Nanobody mutants against a Rhizobium rosettiformans SprT-like protein

The target is an SprT-like domain-containing protein from Rhizobium rosettiformans.

Target sequence: MSETKRKQRKKNADKVRWLDQGWQPVFIGFCPSQKAWDREMKRLGITPPEPYPTTAGRMTTFDYKGSKTVCLVTIQDGCEKEHSLSEIIGLIVHEAMHVWQRILLDIGEHDGASMELEAYAMQQIVMMLMNAFEETRGLPKA

Starting nanobody, numbered sequentially along the chain: EVQLVESGGGLVQAGGSLRLSCVASGISLEGSMLAWYRQPPGNERDWVATIYESSALYADSVKGRFTVSRDNAKNTLYLQMNSLEPEDTATYYCWDNKASIWGQGTLVTVSS

Predicted structure:
Amino acid sequence: MSETKRKQRKKNADKVRWLDQGWQPVFIGFCPSQKAWDREMKRLGITPPEPYPTTAGRMTTFDYKGSKTVCLVTIQDGCEKEHSLSEIIGLIVHEAMHVWQRILLDIGEHDGASMELEAYAMQQIVMMLMNAFEETRGLPKA
Amino acid sequence: EVQLVESGGGLVQAGGSLRLSCVASGISLEGSMLAWYRQPPGNERDWVATIYESSALYADSVKGRFTVSRDNAKNTLYLQMNSLEPEDTATYYCWDNKASIWGQGTLVTVSS
Repeated sequence: MSETKRKQRKKNADKVRWLDQGWQPVFIGFCPSQKAWDREMKRLGITPPEPYPTTAGRMTTFDYKGSKTVCLVTIQDGCEKEHSLSEIIGLIVHEAMHVWQRILLDIGEHDGASMELEAYAMQQIVMMLMNAFEETRGLPKA
Repeated sequence: EVQLVESGGGLVQAGGSLRLSCVASGISLEGSMLAWYRQPPGNERDWVATIYESSALYADSVKGRFTVSRDNAKNTLYLQMNSLEPEDTATYYCWDNKASIWGQGTLVTVSS
């Protein structure tokens, strides 16, 4: 079981994990690795390819031709081996906020959303990014 | 069995109005984040509006013309569409985020 989970996690990390089609008006993906990033740059036709981010966390946007905004979230390679769960959650919350800010920009909400709608939207984005992180990178051990 | 059933679509002239309904069965819509999407012919689904409790967000293309609302007692989500334009022609779908399900859609055709 443990080896089977490790093999599946490695396979999951070969490509972007797209957050399921929800209510959001943008495409949101977690990009777990350099390999997944290179694959996605080819799929999106980005020429020259955007360099894979090396920062602790990053949300990168692309305007996909004839489509919507693509928001790709990255967390620094190896972060799960050197940082606490709370630090990783903090990074993911930070990038989720950038996703939410881009959503508001794309729909023209300059004064923001209602407090409860924003809170629930953030909860959903954070949950989905954390699930994608766990499925591809695992969680740090206690 | 959990289902969402949209209705209220039809043919309407530009400038007209329609009210779409989405009736849920097998789940309660109360407490859900609910959305309307539309799929124009030959195109991908586009987000139209989202409602959580009494608060709503709208795509720029429909702001001021469309109003989303809900009636928890009837377990129903509504989309009031005013000042319809030909580019509003699409199949309209409701979405329940909690159950992650779509309805079957209802066709709206706006003629010039």

All structures here are predictions, and effects on binding are computed from them, not measured.

Mutant 1. Y52I and L57F in CDR2 are combined with W95T and K98A in CDR3. Y52 lies against target E116, L117 and Y120, L57 against W23, I107, E109, A113 and L117, and W95 against Q21 and G22; K98 has no lasting contact. Predicted affinity falls, and no reliable complex emerges. Reshaping several packing side chains at once probably spoils the fit, though no single mutation can be blamed.

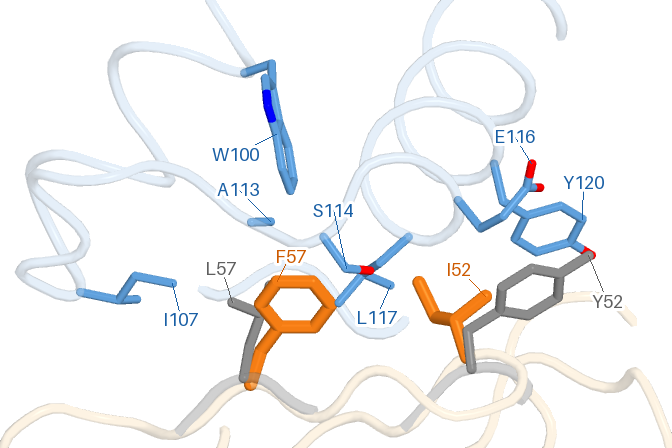
L57F and Y52I overlaid on the earlier pose near target I107, E116, L117 and Y120, with old side chains gray, new ones orange and target residues blue. The close-ups each come from a single predicted structure, whose polar contacts are dashed; the text goes by what most predictions agree on, which may be fewer bonds.

Mutant 2. A99G removes a methyl group from a CDR3 residue that makes no consistent contact with the target. Predicted binding is essentially unchanged. G99 also stays clear of the target, which may be why the mutation matters little, although binder W47 loses contact with target W23, and binder L57 with target A113. The starting design remains the incumbent.

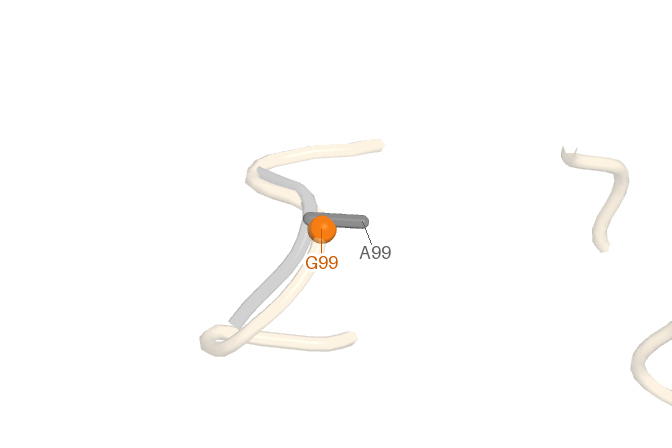
A99G, with no target residue near enough to be drawn.

Mutant 3. A56L enlarges a CDR2 residue that only grazes target L117. Computed binding goes down, and the nanobody cannot be placed with confidence. Leucine may crowd the loop beside L57, but the original contact is too slight to explain the result.

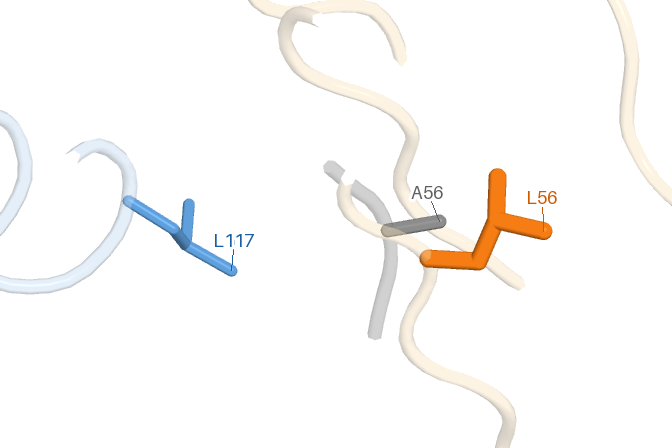
A56L beside target L117.

Mutant 4. N97S shortens a CDR3 side chain that hydrogen-bonds to target Q124. The mutation is predicted to be tolerated, with no clear gain, and is not kept. S97 loses that bond and merely brushes target Y120, while binder Y37 loses its bond to the backbone of target W23. Framework E44 and D46 form salt bridges with target K65 and K68, respectively. These may compensate, or the Q124 bond may be worth little.

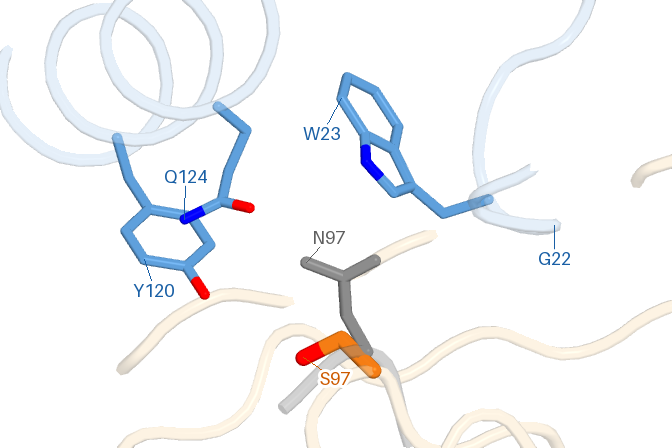
N97S with target G22, W23, Y120 and Q124.

Mutant 5. S55G removes a CDR2 side chain that hydrogen-bonds to target S114 and rests on L117. Predicted binding is reduced, and the pose becomes uncertain. In this background the loop may depend on the serine's bond, or suffer from the extra flexibility of glycine.

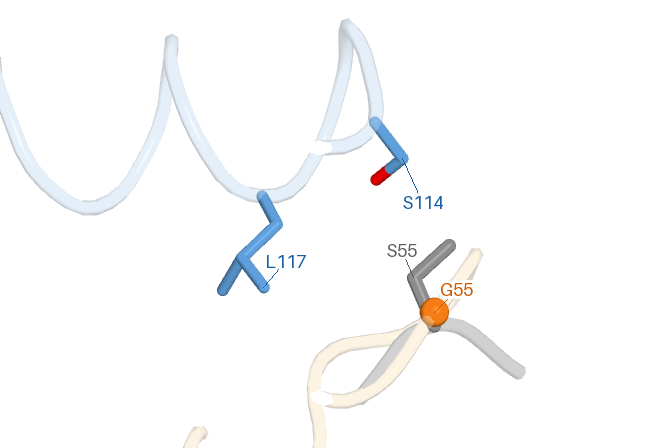
S55G superimposed on the earlier pose, next to target S114 and L117.

Mutant 6. M33I in CDR1 comes with A35T, S55R and L57E. Binder M33 touches target W23, L117 and Y120, and A35 touches W23; S55 bonds to target S114, and L57 covers the patch around I107 and L117. The set is predicted to be damaging and yields no dependable pose. A carboxylate at 57, among nonpolar groups and near target E109, is one plausible cause, but the mutations cannot be separated here.

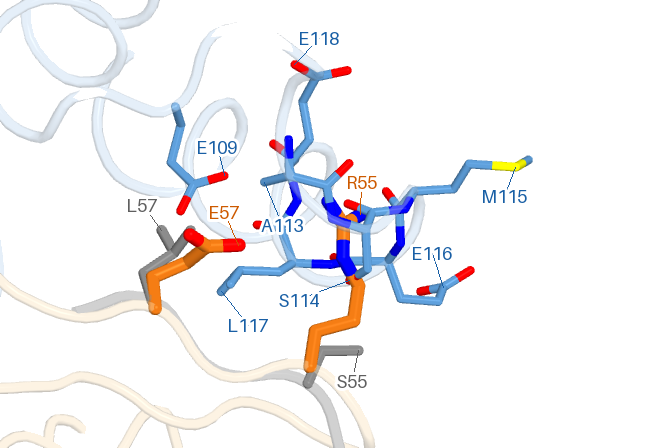
L57E and S55R laid over the earlier pose, with target E109, A113, S114 and L117 among the residues drawn.

Mutant 7. T50V replaces a hydroxyl with a methyl group on a CDR2 residue that sits against target W23. Computed binding goes up, and this mutant becomes the incumbent. V50 keeps the W23 contact, and binder L57 now also reaches target W100. Valine has nearly the shape of threonine, so the likely benefit is a fully nonpolar surface against the indole ring with little added bulk.

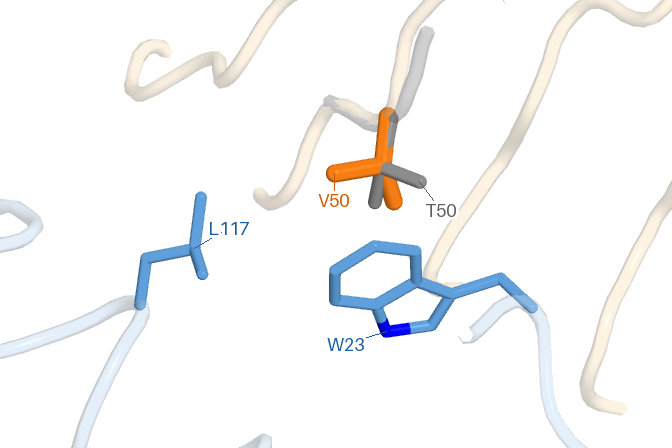
T50V with target W23 and L117.

Mutant 8. W95R puts a positive charge in CDR3, where the incumbent's tryptophan lies over target Q21, G22 and W23. Predicted affinity rises, and the mutation joins T50V in the incumbent. R95 forms a salt bridge with target D20 and still touches G22. Elsewhere, binder A35 contacts target W23, Y37 bonds to the backbone of target Q24, and E44 meets target K65. The charge pair and these adjustments probably outweigh the lost aromatic packing.

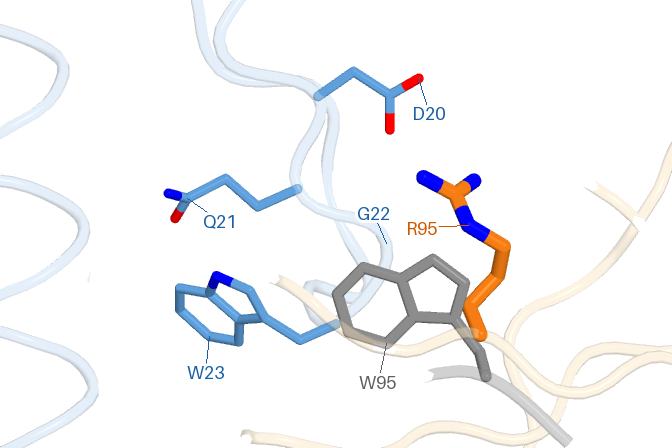
W95R beside target D20, Q21, G22 and W23.

Mutant 9. S55G, R95W, N97Q and S100Q are made together. In the incumbent, S55 bonds to target S114 and touches L117, R95 pairs with target D20, N97 rests on target W23, and S100 has no regular partner. Predicted binding is improved, and this mutant takes over as incumbent, with V50 retained. W95 again covers target Q21, G22 and W23, giving up the salt bridge. Q97 hydrogen-bonds to the W23 backbone, and Q100 both packs against Q21 and bonds to its backbone. G55 only skims S114 and L117. Binder Y37 switches its backbone bond from target Q24 to W23, E53 touches target E116, and the A35 and E44 contacts disappear. The longer glutamines may anchor CDR3 well enough to offset S55G, which was unfavorable alone in mutant 5, but their individual effects are unknown.

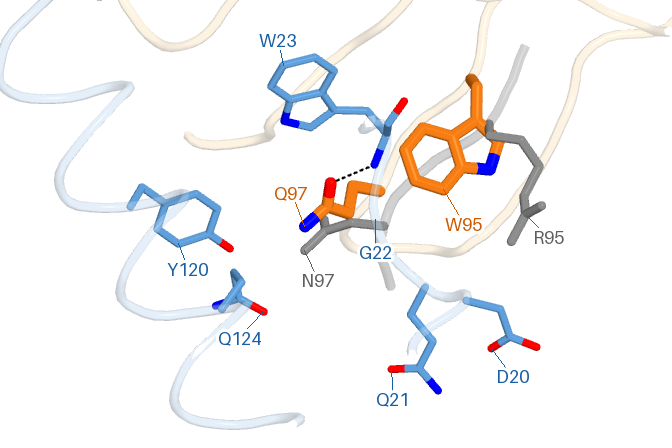
N97Q and R95W with target D20, Q21, G22, W23, Y120 and Q124.

Mutant 10. L57Q introduces an amide where the leucine contacts target W23, W100, I107, E109, A113 and L117. Computed binding drops sharply, with no trustworthy pose. This patch is mostly hydrophobic, so glutamine would probably give up water without finding good hydrogen-bond partners in return.

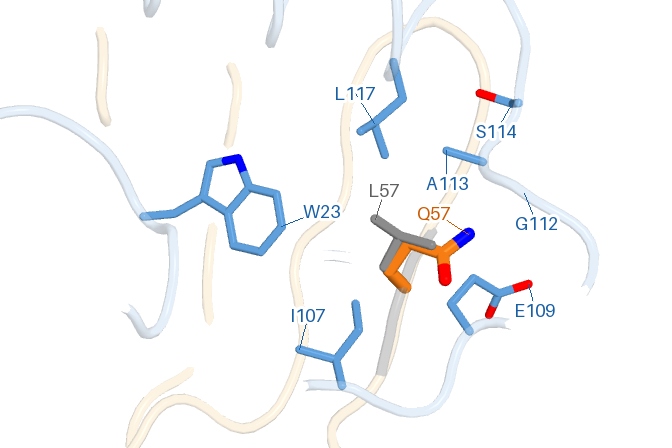
L57Q overlaid on the earlier pose, near target W23, I107, E109, A113 and L117.

Mutant 11. V50I adds one carbon to the binder side chain resting on target W23. The mutation is predicted to be strongly damaging. I50 still touches W23, but binder Q97 loses its bond to that residue's backbone, and binder E53 loses contact with target E116. Taken with mutant 7, this suggests a tight space that suits a nonpolar group of valine's size, with extra bulk nudging the partners out of register.

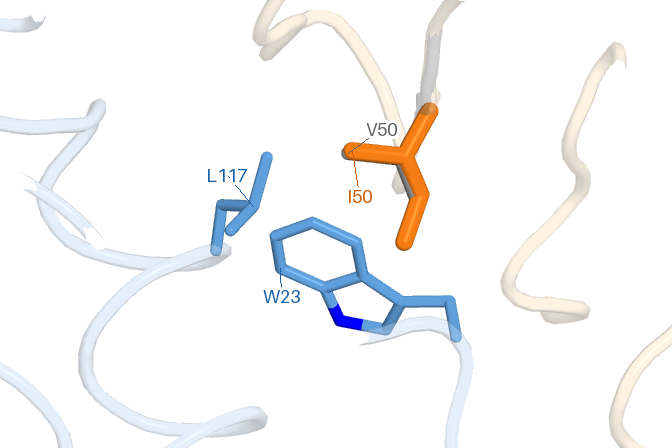
V50I with target W23 and L117.

Mutant 12. M33Q, Y52Q, E53R and Y58E alter CDR1 and CDR2. M33 packs against target W23, Y120 and A121, and Y52 against E116, L117 and Y120; E53 lies by the like-charged target E116, and Y58 grazes target I107. Predicted affinity falls steeply, and no convincing complex forms. Arginine at 53 could in principle pair with E116, but any benefit is hidden, perhaps by the loss of hydrophobic packing at 33 and 52.

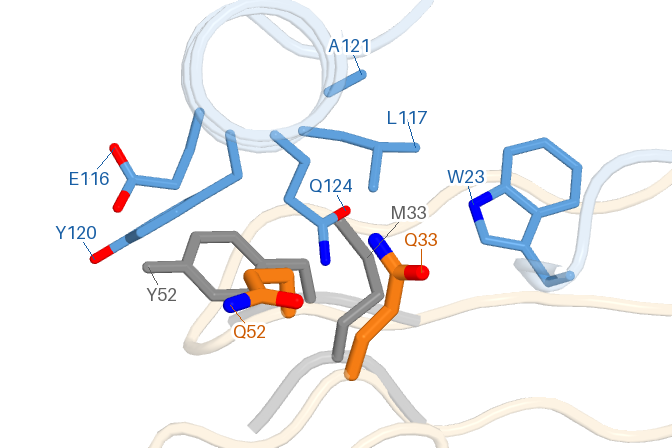
M33Q and Y52Q with target W23, E116, L117, Y120, A121 and Q124.

Mutant 13. M33I, this time alone, puts a branched side chain in place of the methionine touching target W23, Y120 and A121. Predicted binding is greatly reduced. I33 keeps W23 and Y120 but no longer reaches A121, and binder L57 loses target W100. Hydrophobicity alone seems insufficient here: the length and flexibility of methionine probably let it fill a space that isoleucine cannot.

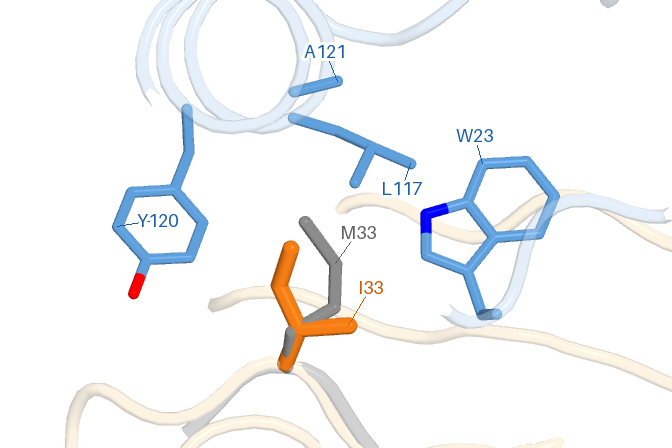
M33I among target W23, L117, Y120 and A121.

Mutant 14. L57V shortens the CDR2 side chain that spans the target patch of W23, W100, I107, E109, A113 and L117. Computed binding goes down markedly, and the pose is no longer well defined. Valine is nonpolar but branches closer to the backbone, and probably leaves the patch underfilled. With mutant 10, this suggests that both the reach and the hydrophobicity of leucine matter.

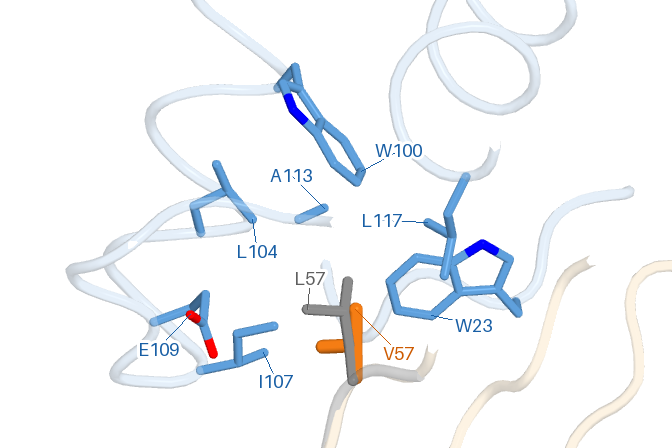
L57V superimposed on the earlier pose, near target W23, W100, I107 and L117.

Mutant 15. Y52R exchanges the binder ring lying on target E116, L117 and Y120 for a flexible, charged chain. A large fall in predicted affinity follows, and the model finds no secure placement. Although E116 offers an opposite charge, the site appears to favor a broad aromatic surface. That would also fit the mutants carrying isoleucine or glutamine here, though both had other mutations.

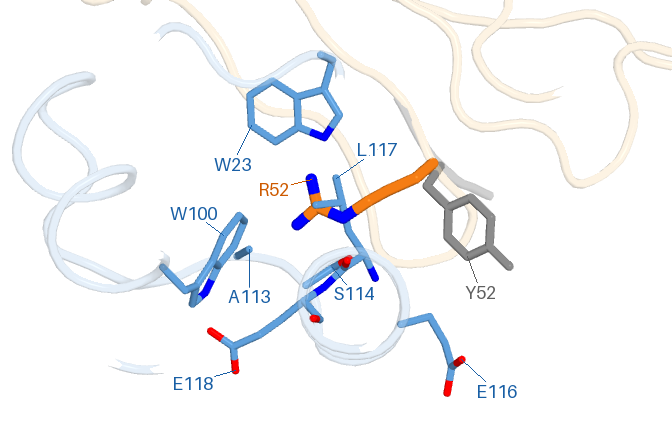
Y52R laid over the earlier pose, with target W23, E116, L117 and E118 among the residues drawn.

Mutant 16. E53D, G55N and L57T in CDR2 accompany Q97G in CDR3. E53 touches target E116, G55 lightly meets S114 and L117, L57 fills the hydrophobic patch, and Q97 bonds to the backbone of target W23. Predicted binding is much reduced, without a credible pose. Threonine at 57 is both short and polar, features that each fared poorly there, and glycine at 97 has no side chain to bond with. Either could contribute, but neither is isolated.

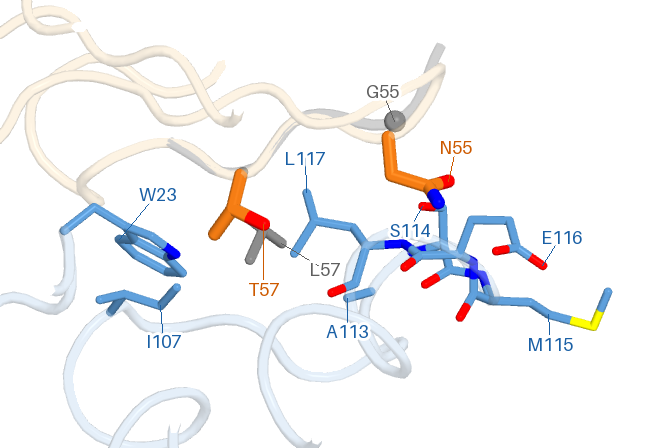
L57T and G55N overlaid on the earlier pose, near target W23, I107, A113, S114 and L117.

Mutant 9 is the best design overall. It differs from the start by T50V, S55G, N97Q and S100Q, with far better predicted binding and a confidently modelled interface.

Final sequence: EVQLVESGGGLVQAGGSLRLSCVASGISLEGSMLAWYRQPPGNERDWVAVIYESGALYADSVKGRFTVSRDNAKNTLYLQMNSLEPEDTATYYCWDQKAQIWGQGTLVTVSS

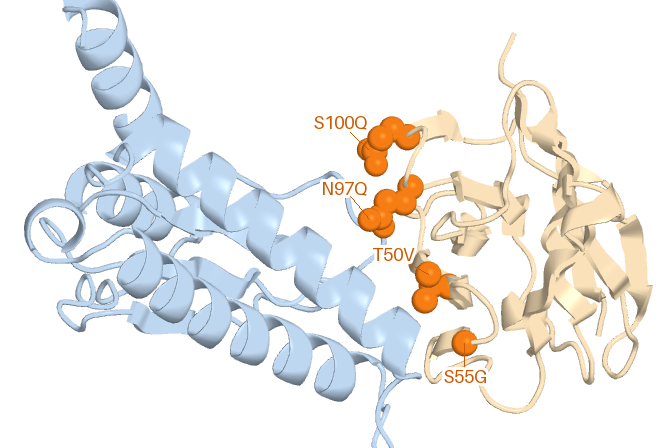
The whole final complex, with the target pale blue, the binder pale orange and side chains that differ from the start as orange spheres.

The predictions favor a binder that fits closely around target W23 and the neighboring helical surface. They prefer a long, flexible methionine at binder position 33, a small nonpolar valine at 50, an aromatic tyrosine at 52 against target E116, L117 and Y120, and leucine at 57 reaching toward target W100 and I107. The framework contributes too, though it was not mutated: W47 packs against target W23, P25 and I107, Y37 bonds to the W23 backbone, and K63 pairs with target E109 and bonds to the backbone of I107 and G108.

Along the target loop from D20 to W23, the models accept more than one solution. Binder position 95 can carry arginine for a salt bridge to D20, or tryptophan for packing, with glutamines at 97 and 100 bonding to the target backbone. Those glutamines and G55 are supported only as part of a combination.

The predictions argue against extra bulk at binder positions 50 and 56, isoleucine at 33, arginine at 52, shorter or polar side chains at 57, and removing S55 on its own from the starting design. Near target W23, even a conservative hydrophobic swap can cost much of the predicted binding, so shape needs as much attention as chemistry.